# Fitting a minibinder to SsgA

The starting design is a 63-residue minibinder, with a short strand and two helices, modelled against SsgA, a Streptomyces sporulation and cell division protein.

Target sequence: MITLPIDLELILGRGHVRPLEGSELIYEPDDPYAVVMVTRDEMHGTVQVWTFARDLLTDGLARQLEPRTGGDVRVWRCNPVEVHITLDSPDGRCELHAIADDIDQFLTLTYAAVPLCHEMDGVDMDRELAAIMGGTA

Starting binder: QIYFSYEFKSFDFSEELDTLESIFQALQEVKKMMKDPKLKKEAKFLFFYVLKQWRKYKKAQAQ

The binder's second helix sets F45, F47 and F48 against a largely hydrophobic target surface that includes Y33, F52, M120 and M125. Its first helix follows the target's C-terminal helix and tail, and binder lysines K9, K41 and K52 pair with target aspartates. All structures and binding outcomes here are computational estimates, and none has been measured.

Each mutant is made from the best design so far, the incumbent, and compared with it. Edits always name binder residues.

## The helices and the N-terminal segment

What does I2G/K44L do? Predicted affinity stays about the same. Leucine at 44 rests on target Y33 and M120 as lysine did, suggesting that a hydrocarbon chain is enough there. Position 2 trades a marginal contact with target T51 for one with V49.

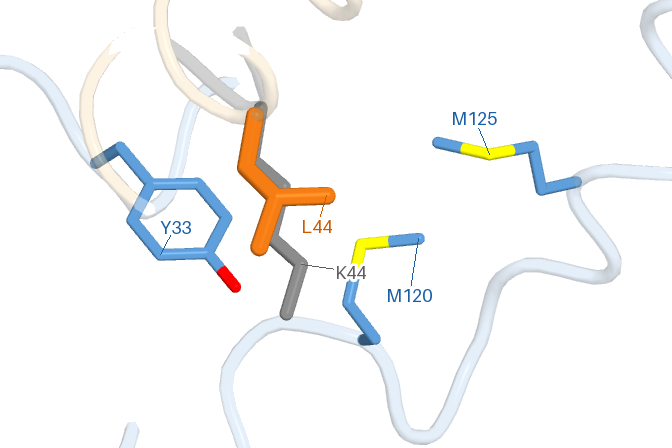
K44L is shown with the old side chain in gray, the new one in orange and target Y33, M120 and M125 in blue. These views use one predicted model apiece and draw its polar contacts as dashes; only those that persist from model to model count as bonds in the text.

How does K31F/K58L fare? Computed binding is essentially unchanged. Phenylalanine takes over lysine's contact with target L129, while position 58 has no lasting partner in either form.

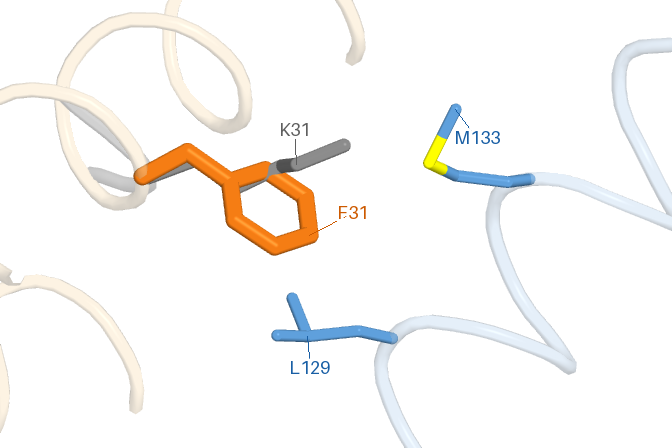
K31F is shown with target L129 and M133.

What happens with L27M? The modelled interaction holds steady. Flexible methionine meets the same target residues as branched leucine, L129 and I132.

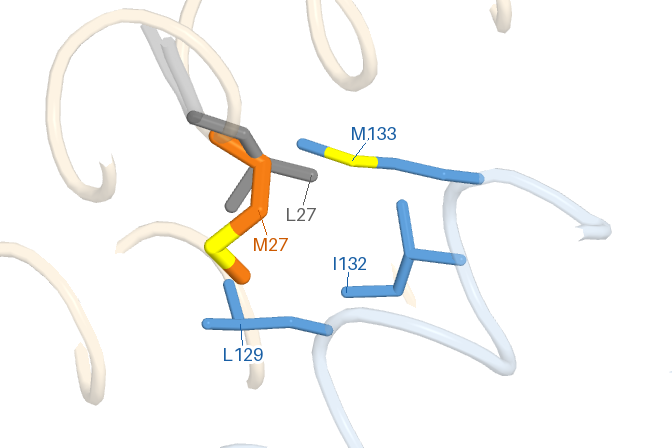
L27M appears with target L129, I132 and M133.

What about Y6M, in the loop after the strand? Predicted affinity hardly moves. Tyrosine only grazes target G71, and methionine only grazes G70 and G71, so there seems to be little packing to lose.

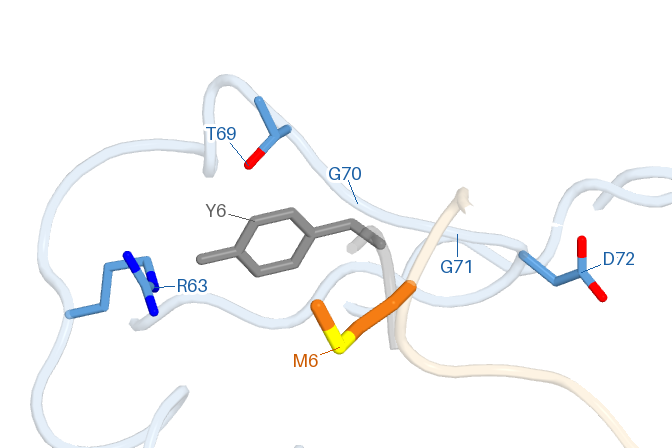
Y6M is shown with target residues including G70, G71 and D72.

Does M34I make a difference? Computed binding stays level. The shorter isoleucine largely loses touch with target M125. Contacts shift elsewhere, and a new backbone hydrogen bond from binder F4 to target D72 may help offset the losses.

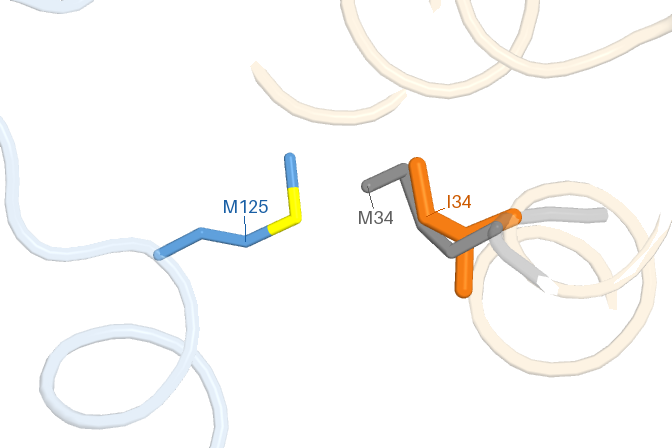
M34I appears with target M125.

## Along the second helix, and the chain's tip

What follows from L51F? Predicted affinity is lower. Leucine lightly touches target E128 and I132, whereas the mutant cannot be placed reliably. The ring may be too bulky, though no dependable structure shows a clash.

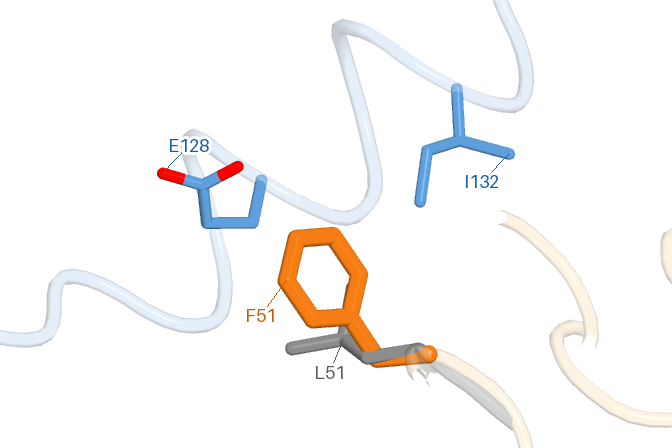
L51F is shown with target E128 and I132.

How does Q1W/K52N compare? Computed binding goes down. Asparagine gives up lysine's salt bridge to target D31, and tryptophan loses glutamine's faint contacts with target V49 and T51. The missing charge pair is a plausible cause, but the edits are not tested separately.

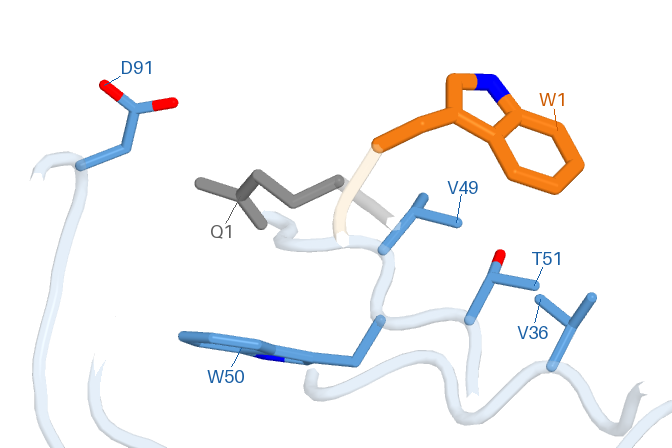
Q1W appears with target residues including V49, W50 and T51.

What is the effect of F48K? The modelled interaction gets far weaker. Phenylalanine lies against target P32, Y33, M120 and V123, and with lysine no convincing binding mode emerges. Burying a charge in this nonpolar patch is probably costly.

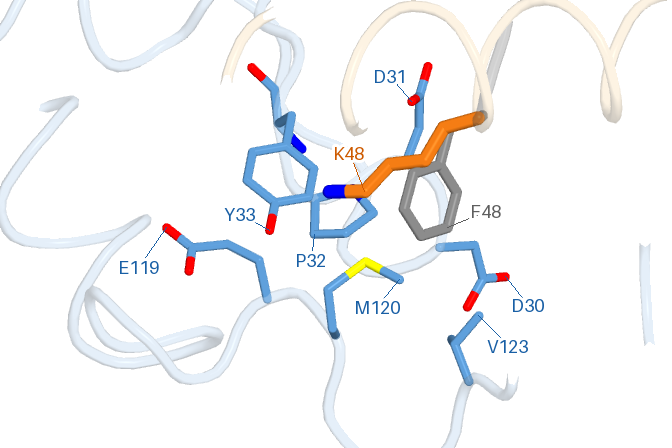
F48K is laid onto the earlier design's pose, with target residues including P32, Y33, M120 and V123.

And F45V? It is predicted to weaken binding. The ring spans target Y33, A34, F52 and A53, while the valine mutant's placement is uncertain. Valine is hydrophobic too, but likely too short to fill the site.

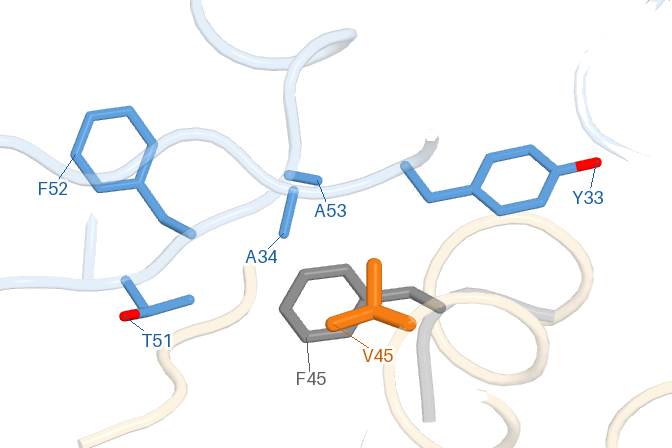
F45V is shown with target Y33, A34, T51, F52 and A53.

Where does F47Q lead? The edit is computed to be unfavorable. Phenylalanine covers target M125, E128 and L129, and polar glutamine presumably replaces that packing poorly, although its own contacts cannot be read with confidence. The starting design remains the incumbent.

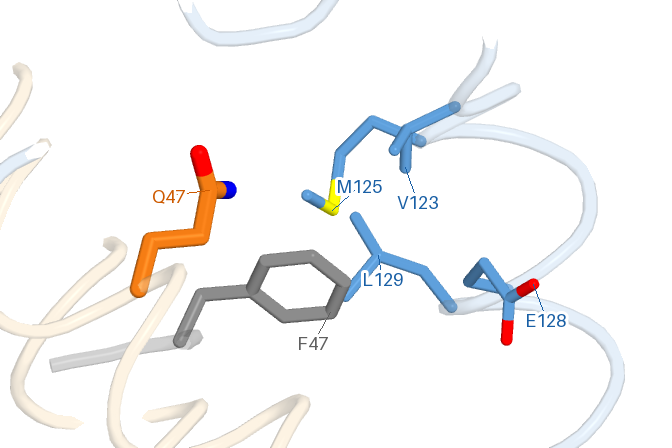
F47Q appears with target V123, M125, E128 and L129.

## The loops, the strand and the patch around target Y33

What comes of K9R/T19E? Predicted affinity is higher, and this mutant becomes the incumbent. Arginine loses lysine's salt bridge to target D72, and E19, like threonine before it, has no steady target contact. Elsewhere, binder S10 gains a hydrogen bond to target D72 and packing shifts along the first helix. These contacts do not clearly explain the gain.

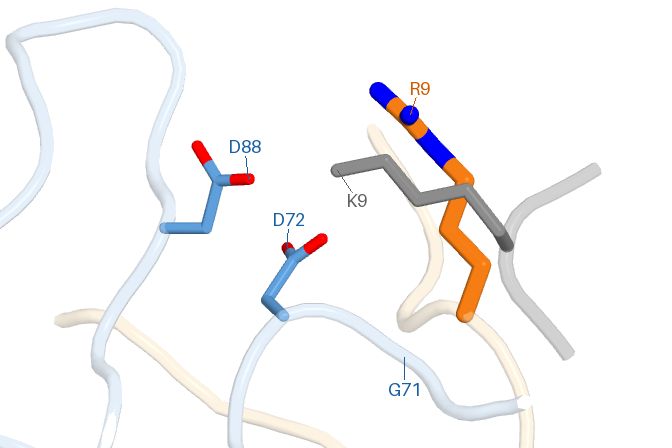
K9R is shown with target G71, D72 and D88.

How does I2N do on this background? Computed binding is much the same. Isoleucine's packing against target V49 gives way to glancing contacts with V49 and T51, so that packing appears dispensable.

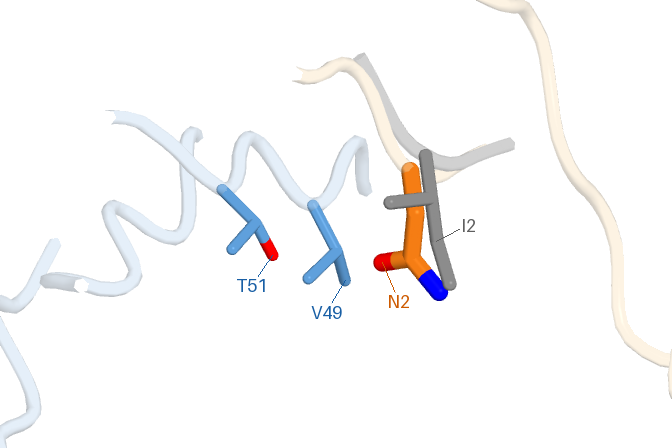
I2N appears with target V49 and T51.

What does F45E bring? Predicted affinity is far lower. The ring that sat on target Y33, A34, F52 and A53 is gone, and no trustworthy arrangement results. Glutamate probably adds the cost of burying a charge to the packing loss suspected with valine.

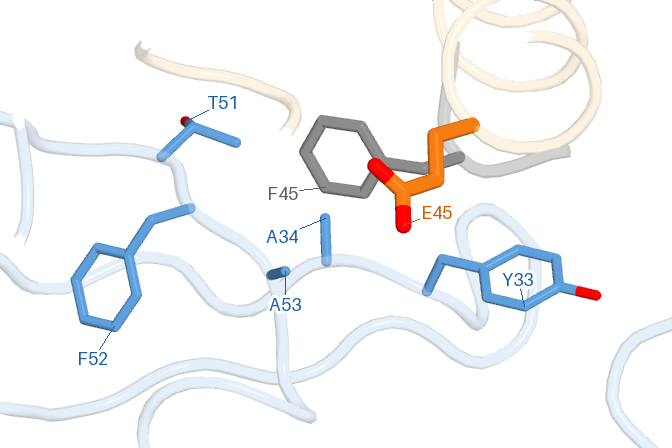
F45E is shown with target Y33, A34, T51, F52 and A53.

What if R9K restores the original lysine? The modelled interaction is about as strong as before. Arginine skims target G71 and D72, and lysine makes no lasting contact. Because this mutant differs from the start only by T19E, that edit is the likelier source of the earlier gain, by some indirect route. The incumbent keeps both R9 and E19.

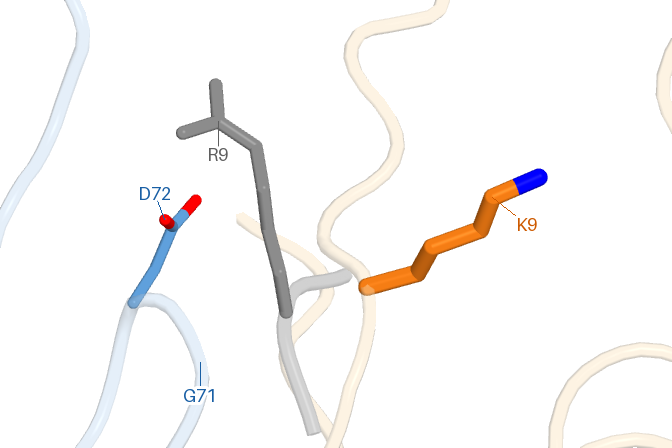
R9K appears with target G71 and D72.

## The first helix and the strand

How does L27A turn out? Computed binding goes up, and the edit is carried forward. Leucine touches target L129, I132 and M133; alanine keeps only M133, while binder V30 now reaches target L129. Since methionine here was neutral in the starting design, a smaller side chain may be what lets the helices settle differently.

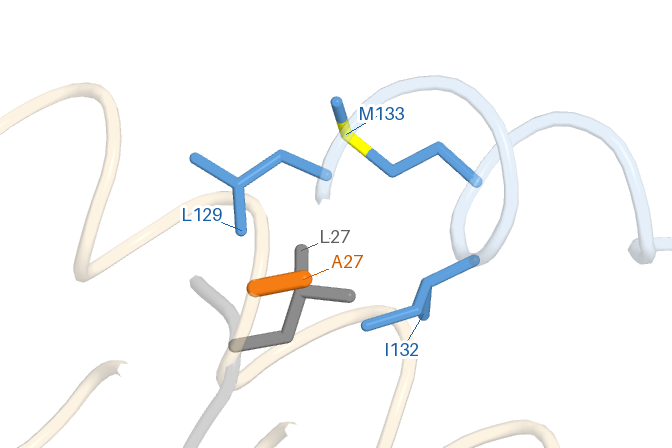
L27A is shown with target L129, I132 and M133.

Does Y3F change anything? Predicted affinity is about even. Phenylalanine keeps tyrosine's contact with target S89 but loses the packing on W50 and the backbone hydrogen bond to T51. The contacts do not reveal why this costs so little.

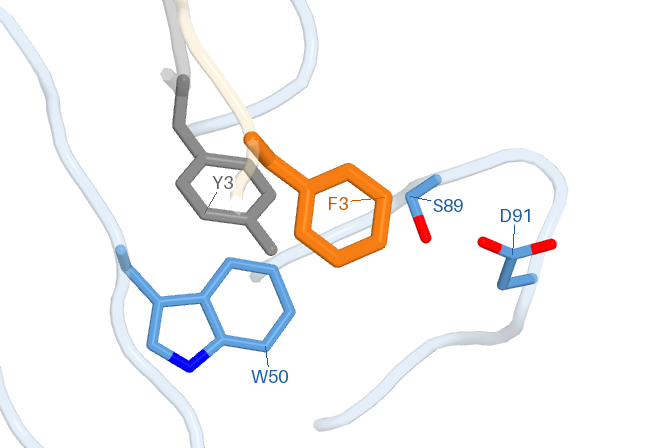
Y3F is shown with the old binder laid onto the new pose, alongside target W50, S89 and D91.

What about L20I? Computed binding shows no clear change. Neither isomer holds a steady target contact in this background, so moving the branch point probably matters little.

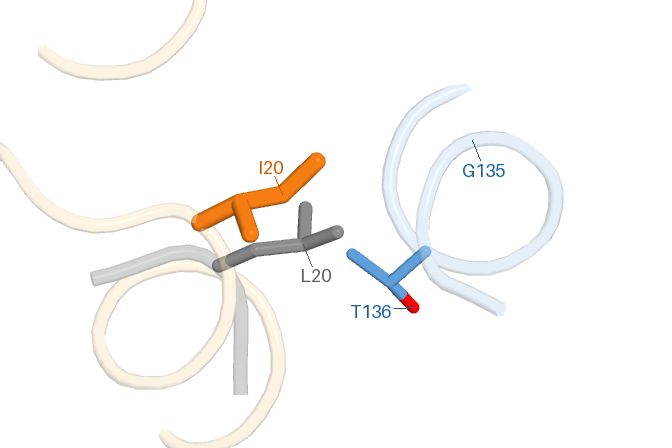
L20I appears with target G135 and T136.

What does F24Q do? It is predicted to strengthen binding, and the mutant becomes the incumbent. Phenylalanine leaned on target M133 and T136. Glutamine packs against target I132 and M133 and hydrogen-bonds to the backbone of I132, M133 and G135. The end of a helix exposes unpaired carbonyls, so the amide may act as a cap. New contacts also appear farther away, including a hydrogen bond from binder Y6 to target D59.

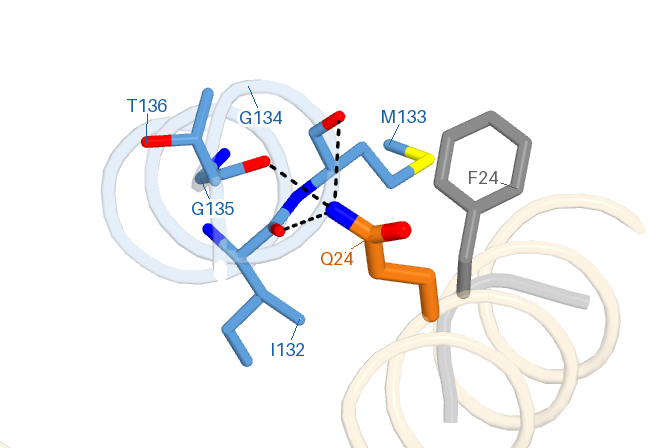
F24Q is shown with target I132, M133, G134, G135 and T136.

## The whole interface

The best design overall is K9R/T19E/F24Q/L27A, with a confidently modelled interface and far higher predicted affinity than the start.

Final binder: QIYFSYEFRSFDFSEELDELESIQQAAQEVKKMMKDPKLKKEAKFLFFYVLKQWRKYKKAQAQ

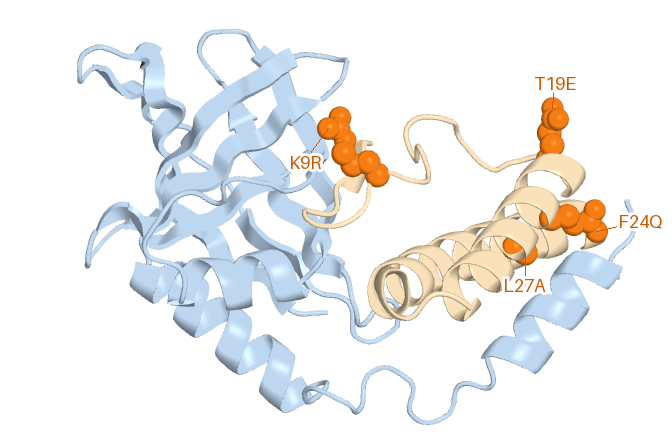
The final complex has the target in pale blue, the binder in pale orange and the side chains that differ from the start as orange spheres.

The predictions favor keeping large aromatic side chains at binder positions 45, 47 and 48, over the target surface around Y33, F52, M120 and M125. Around this core, binder K41, K52 and R55 form salt bridges with target D55, D31 and E128, respectively, and the binder's strand pairs with the backbone of target T51. On the first helix, the favored residues are a small alanine at 27 and a glutamine at 24 that can hydrogen-bond to the end of the target's helix. Glutamate at binder position 19 also seems worth keeping, though the reason is unclear.

Above all, the predictions argue against charge in the aromatic core, as in F45E or F48K. They also disfavor a smaller residue at 45, a polar one at 47, a bulky ring at 51 and the Q1W/K52N pair. Mutants that swap the lysines at 31, 44 or 58 for hydrophobic residues bring no computed gain, so this target appears to reward side chains matched to each site more than extra hydrophobic surface.